Side-chain changes in a minibinder designed against a MerR family regulator

The starting design is a 65-residue minibinder with three helices, modelled against a MerR family transcriptional regulator from Eubacteriales. All structures are computed, and every effect on binding reflects a prediction model's assessment of the interface, not a measurement.

Target sequence: MMEGESMGYTIGQTAEKVGLSTYTLRYYEKEGLIPIIHRNASGIRMYNDDDLFWIDFVRCLKDTGMSLAGIREIISLSMKGQSRFNSTRKKEILLEHRKQVMQHIEELQKSLEKIDNKIRHLEKEMV

Starting binder sequence: MPTIRERFEALKERYRRKRGISESEFSNPLAFLALFPDDMDEEERREYDELMRELFARFEARRRQ

The binder's first helix rests Ile4, Arg5 and Phe8 on target Phe53, with Arg5 also forming a salt bridge to target Asp56. Phe36, in the second helix, touches target Leu94. The third helix gathers Met52, Leu55, Phe56 and Phe59 around target Trp54, while Arg58 and Arg62 pair with target Asp50 and Asp51, respectively. Each candidate carries changes to the binder and is compared with the baseline, the best design up to that point.

The first candidate is R5Y + F59L. Besides its salt bridge and packing, Arg5 hydrogen-bonds to the backbone of target Leu52, and Phe59 lies against target Pro35, Asp50 and Trp54. The candidate ranks far lower and cannot be placed reliably. Either the lost charge or the lost ring could be responsible.

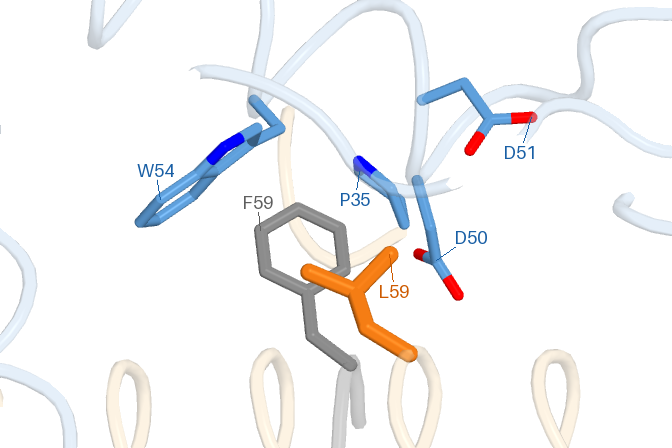
F59L beside target Pro35, Asp50, Asp51 and Trp54, with the old side chain gray, the new one orange and target residues blue. Each close-up shows one of several predicted models, with close polar atoms joined by dashes; the text follows the consensus of the predictions, so the two can differ.

Y48K + R53L alters two third-helix residues: Tyr48 grazes target Phe57, and Arg53 grazes target Gln82. Predicted binding is worse, and no dependable pose emerges. Such faint original contacts do not explain the decline.

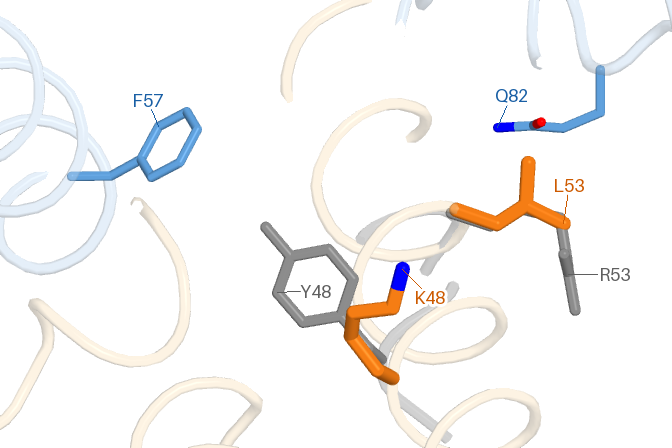
Y48K + R53L with target Phe57 and Gln82.

L55F enlarges a side chain that nestles among target Asp50, Phe53 and Trp54. It ranks lower, with an uncertain placement. A rigid ring may fit poorly in the space that leucine occupies.

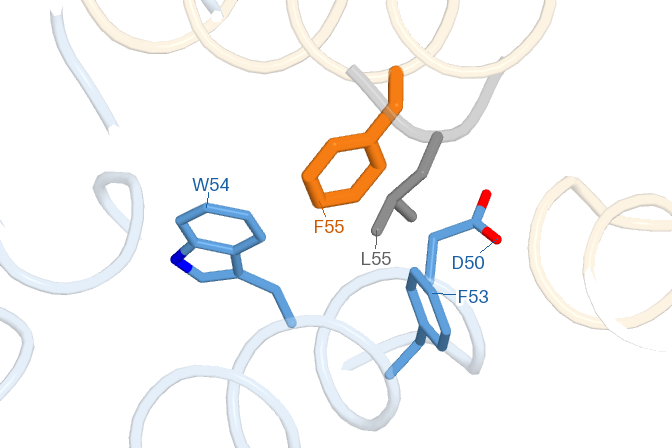
L55F with target Asp50, Phe53 and Trp54.

R62H replaces the arginine paired with target Asp51. The candidate is predicted to bind far worse, and its position is unresolved. Histidine is shorter and mostly uncharged, so it probably cannot keep a salt bridge on which this design may depend.

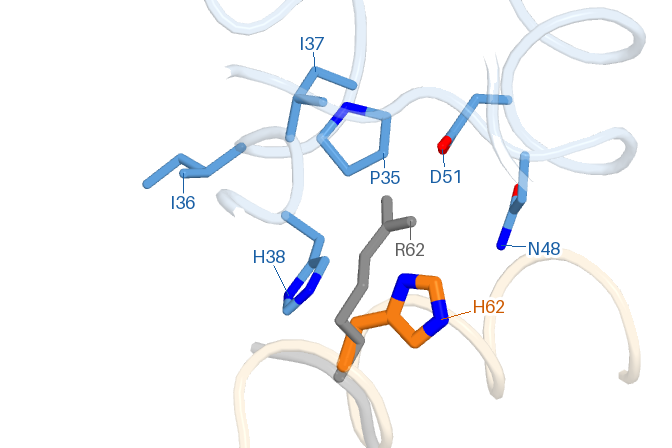
R62H overlaid on the earlier pose, near target His38, Asn48 and Asp51.

P37G changes a loop proline that has no consistent contact with the target. It ranks far higher and becomes the baseline. Gly37 makes no steady contact either, but the binder shifts, and its Asn28 now packs against target Phe53 and hydrogen-bonds to that residue's backbone and to target Asp56. Glycine permits backbone angles that proline forbids, which plausibly lets the binder settle differently.

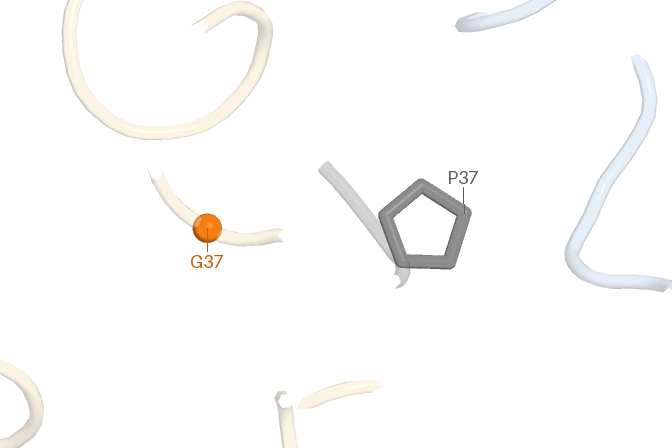
P37G with the old binder overlaid on the new pose and no target residue near enough to draw.

In F56L + R58N, the outgoing phenylalanine touches target Trp54 and Met79, and the arginine pairs with target Asp50. The candidate is predicted to bind better, and both changes are carried forward. Leu56 retains Met79, while Asn58 hydrogen-bonds to Asp50. Elsewhere, binder Met40 reaches target Gln82, and binder Tyr48 meets target Gly81 and hydrogen-bonds to the backbone of target Ser78. Smaller side chains may let the third helix seat more closely, though neither change can be credited alone.

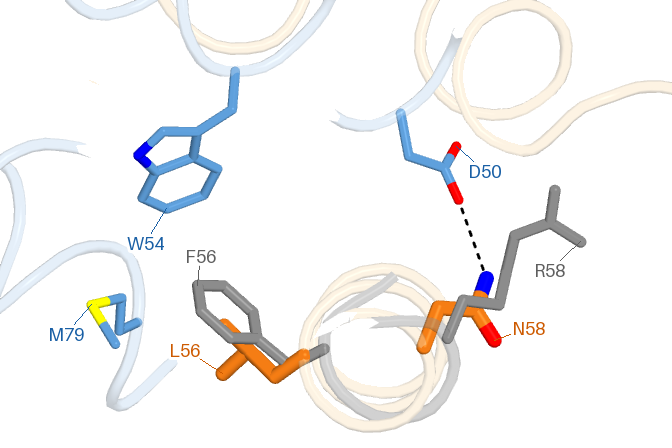
F56L + R58N with target Asp50, Trp54 and Met79.

I4Y + M40T involves Ile4, now only brushing target Asp50 and Phe53, and the loop residue Met40, which rests on target Gln82. This pair ranks far lower and yields no trustworthy pose. Tyrosine may crowd the interface, or threonine may be too short to replace methionine.

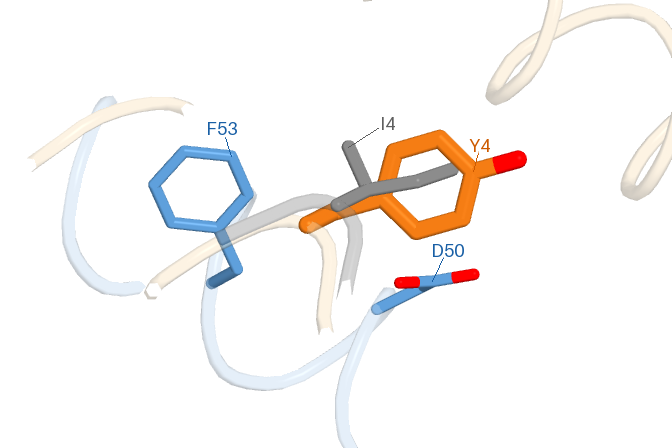
I4Y overlaid on the earlier pose, with target Asp50 and Phe53.

R5L + L55V changes the arginine that contacts target Phe53 and Asp56 and the leucine among target Asp50, Phe53 and Trp54. Predicted binding is far worse. Leu5 keeps Phe53 but cannot form the salt bridge, and Val55 reaches only Trp54. Valine likely underfills its site and is less suited to a helix, but the two effects cannot be separated.

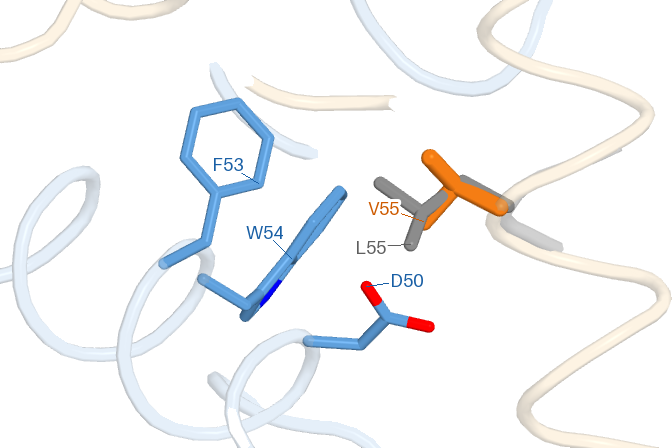
L55V with target Asp50, Phe53 and Trp54.

D38G removes a loop aspartate that packs against target Lys91 and forms a salt bridge with it. The candidate ranks far lower. Gly38 has no lasting contact, and the binder moves, losing the links from Arg5 to target Asp56, Phe26 to target Thr64 and Asn28 to the backbone of target Phe53. The charge pair probably helps hold the whole pose, although added loop flexibility could also matter.

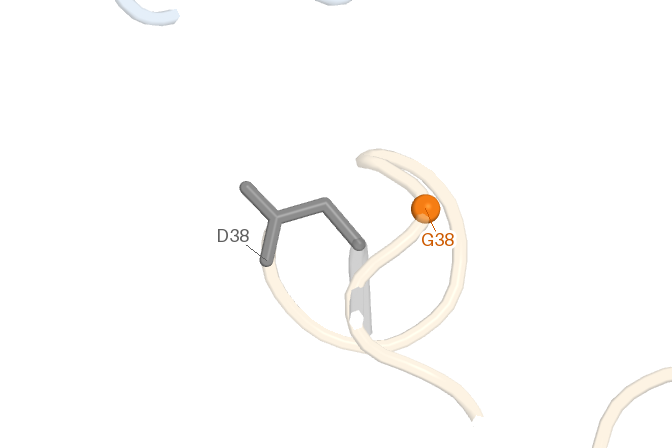
D38G with the old binder overlaid on the new pose and no target residue within drawing range.

R62N shortens an arginine that, in this baseline, pairs with target Asp51, packs on target His38 and Asn48, and hydrogen-bonds to the backbone of target Met46. It is predicted to bind far worse. Asn62 merely skims His38 and Asn48, and binder Tyr48 leaves target Gly81. Asparagine seems too small to engage this patch.

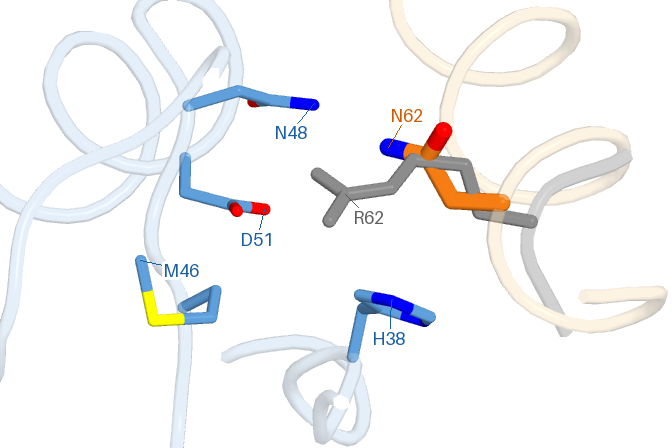
R62N with target His38, Met46, Asn48 and Asp51.

R5Q + L35F changes Arg5, with its contacts to target Phe53 and Asp56, and Leu35, which touches target Leu61 from the second helix. The ranking is essentially unchanged, so the baseline stays. Gln5 keeps Phe53 and hydrogen-bonds to the backbone of target Asp49, while Phe35 spreads across target Leu61, Thr64, Met66 and Leu94. Binder Leu33 gains a backbone hydrogen bond to target Gln82, and binder Ala34 leaves target Phe57. The gains may offset the lost salt bridge and packing.

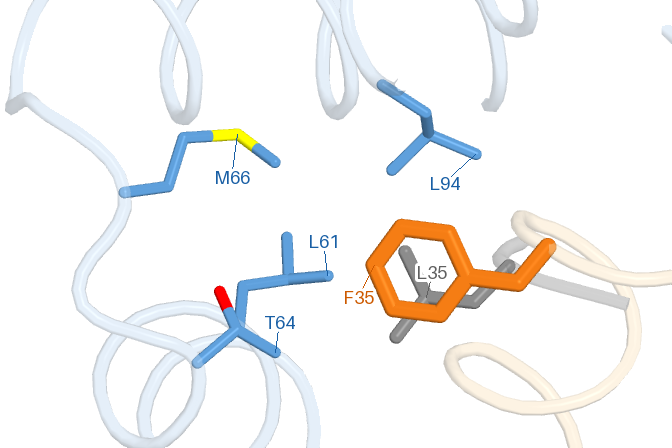
L35F with target Leu61, Thr64, Met66 and Leu94.

A34I + L55R enlarges Ala34, which sits against target Phe57, and puts a charge in place of Leu55, beside target Asp50, Phe53 and Trp54. It ranks far lower, with no reliable placement. Isoleucine may clash where alanine fits, and arginine may be costly to bury in a largely nonpolar site.

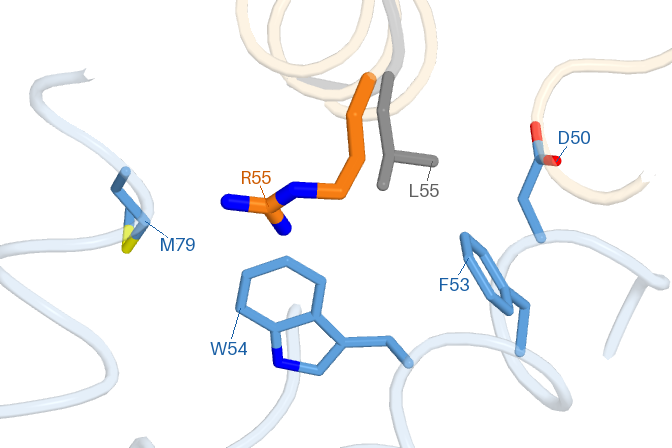
L55R overlaid on the earlier pose, with target Asp50, Phe53, Trp54 and Met79.

Y48S trims the tyrosine that hydrogen-bonds to the backbone of target Ser78 and lies on target Gly81 and Gln82. Predicted binding is far worse. Ser48 makes no steady contact and the binder shifts: its Pro29 meets target Cys60 and its Phe32 meets target Phe53 and Phe57, but Phe26 leaves target Thr64 and Asn28 leaves Phe53. Contact near target Gln82 may help fix the orientation.

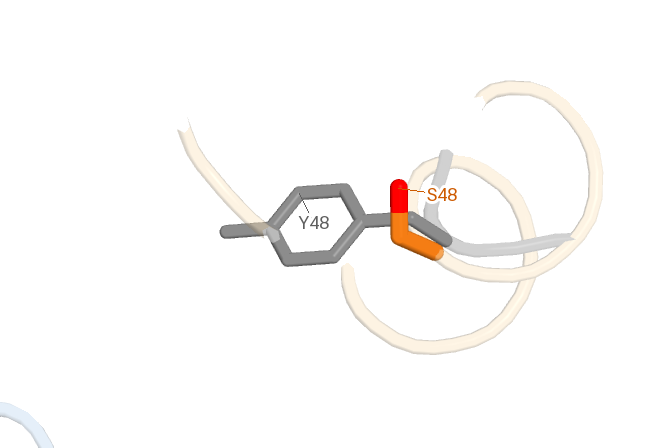
Y48S with the old binder overlaid on the new pose and no target residue close enough to show.

R62H + R63L changes Arg62, which engages target His38, Met46, Asn48 and Asp51, and Arg63, which hardly reaches target Ile36. The candidate ranks about level and is not adopted. His62 lacks the salt bridge but packs on His38 and Asn48, with its backbone hydrogen-bonding to His38, while Leu63 packs on Ile36. This nonpolar contact may compensate, although the baseline has also changed since R62H was tried alone.

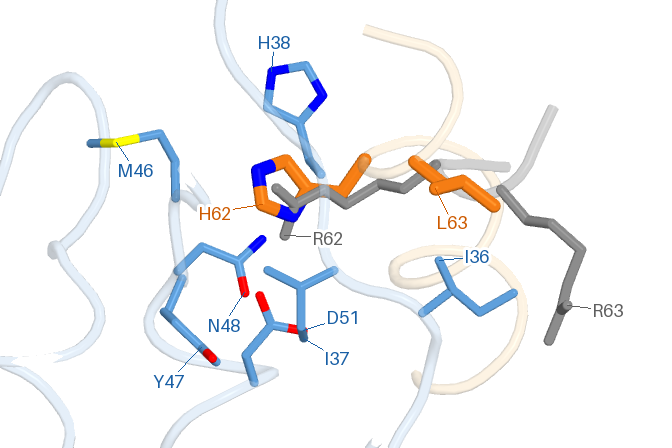
R62H + R63L with target Ile36, His38, Met46, Asn48 and Asp51.

N28Y + F59V replaces Asn28, which hydrogen-bonds to target Asp56 and the Phe53 backbone and also touches target Phe57, and Phe59, which covers target Pro35, Asp50, Asp51 and Trp54. It is predicted to bind far worse and has no credible pose. Tyrosine probably cannot reproduce asparagine's short-range bonds, and valine offers much less surface than phenylalanine.

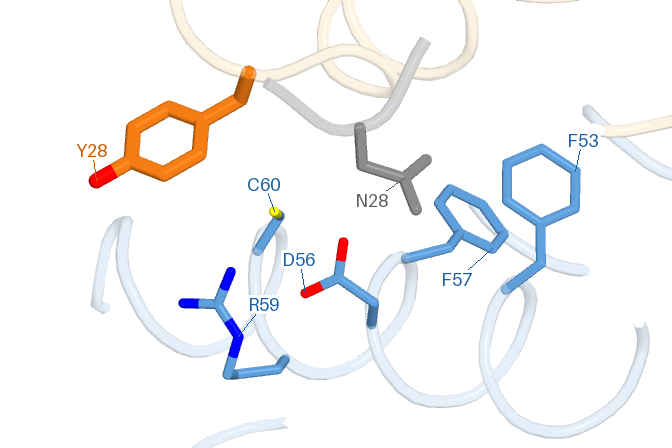
N28Y overlaid on the earlier pose, near target Phe53, Asp56 and Phe57.

N28Y + Y48S changes that same asparagine together with the tyrosine at target Ser78, Gly81 and Gln82. The pair ranks far lower. Tyr28 only packs on target Asp56, and Ser48 loses touch. In the shifted pose, binder Phe32 meets target Phe53, Phe57 and Cys60, while binder Pro29 and Leu30 leave Phe53. Because Y48S alone causes a large drop, the share due to N28Y is unknown.

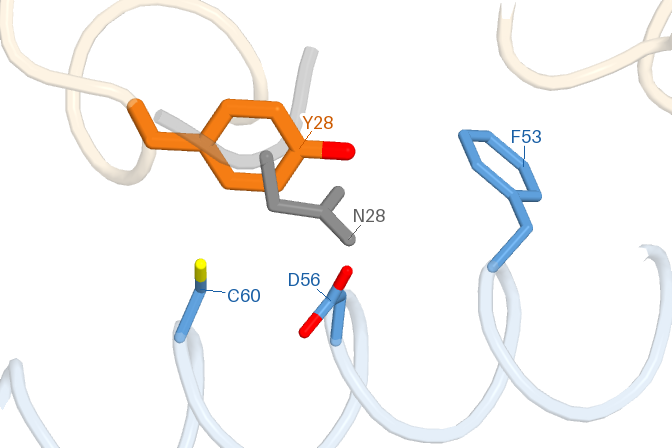
N28Y with the old binder overlaid on the new pose, beside target Phe53, Asp56 and Cys60.

Y48P puts proline in the third helix, again replacing the tyrosine at target Ser78, Gly81 and Gln82. Predicted binding is far worse. Pro48 holds no contact, and the binder moves much as it does with serine, with Phe26 and Asn28 losing target Thr64 and Phe53, respectively. Proline may also distort the helix.

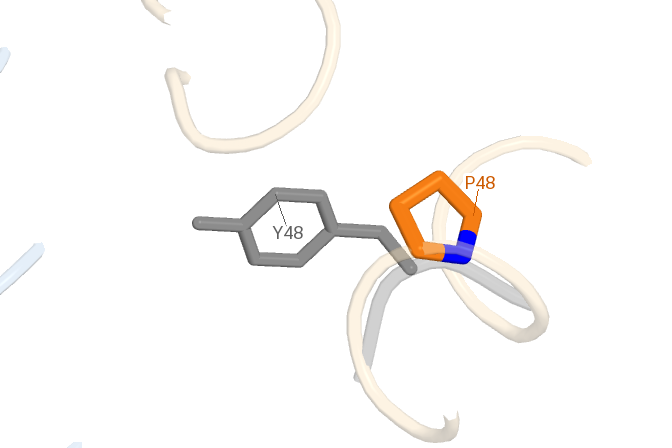
Y48P with the old binder overlaid on the new pose and no target residue near enough to draw.

L33S + D38L changes Leu33, in glancing contact with target Gln82, and Asp38, the partner of target Lys91. It ranks far lower. Ser33 brushes target Arg98, Leu38 packs on target Leu95 and Arg98, and the displaced binder again loses its Phe26 and Asn28 contacts with target Thr64 and Phe53. As with D38G, the missing salt bridge is a likely factor, though L33S may contribute.

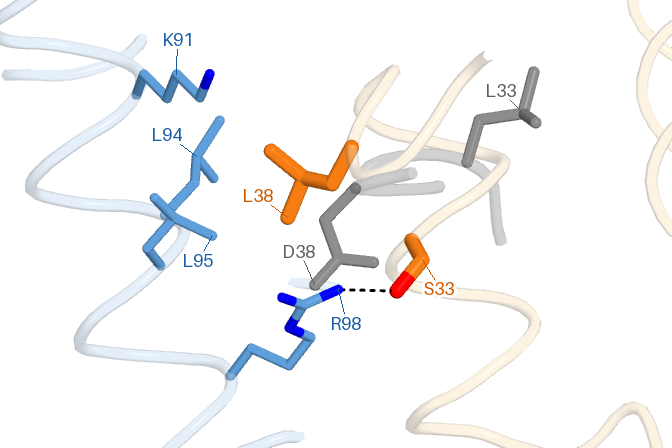
L33S + D38L with the old binder overlaid on the new pose, beside target Lys91, Leu94, Leu95 and Arg98.

Y48N substitutes asparagine for the tyrosine at target Ser78, Gly81 and Gln82. The candidate ranks about the same, and the baseline stands. Asn48 keeps Gln82, while binder Asp49 picks up Gly81 and binder Met52 picks up Ser78. Continued contact with this patch therefore seems to matter more than the ring itself.

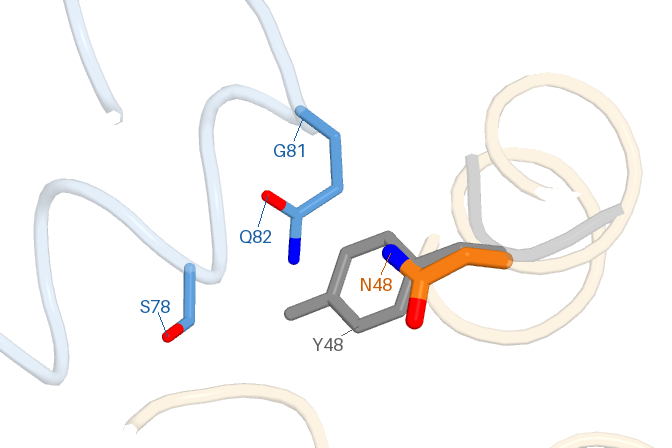
Y48N with target Ser78, Gly81 and Gln82.

The best design overall is P37G + F56L + R58N, which ranks far higher than the start and has a confidently predicted interface.

Final binder sequence: MPTIRERFEALKERYRRKRGISESEFSNPLAFLALFGDDMDEEERREYDELMRELLANFEARRRQ

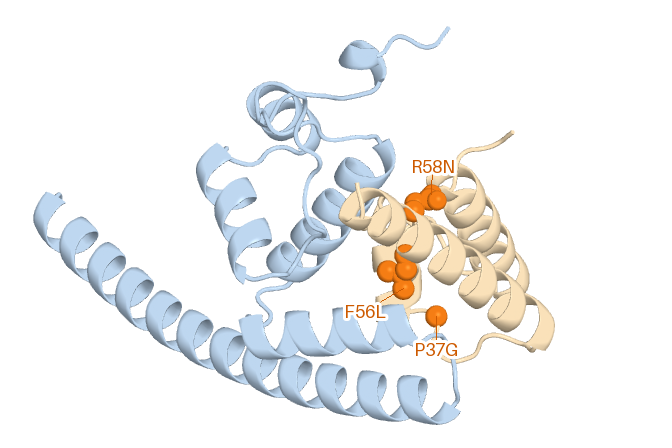
The final complex, with the target pale blue, the binder pale orange and the side chains that differ from the start as orange spheres.

The predictions favor a binder that covers target Phe53, Trp54 and Phe57 with well-fitted nonpolar side chains. In this design these include Phe8, Pro29, Leu30, Ala31, Ala34, Met52, Leu55 and Phe59, and no replacement tried for Leu55 or Phe59 appears in a candidate that matches its baseline. The predictions also favor glycine over proline at binder position 37, and Leu56 together with Asn58, facing target Met79 and Asp50.

Around this core, the preferred polar contacts are binder Asn28 with target Asp56 and the Phe53 backbone, Asp38 with target Lys91, and Arg5 and Arg62 with target Asp56 and Asp51. Glutamine at 5 and histidine at 62 hold level only in candidates that also add nonpolar contact. Binder position 48 calls for a side chain that stays against target Gln82, as tyrosine and asparagine do. The changes to avoid are serine or proline at 48, asparagine at 62, loss of the acid at 38, and larger, smaller or charged replacements for Leu55.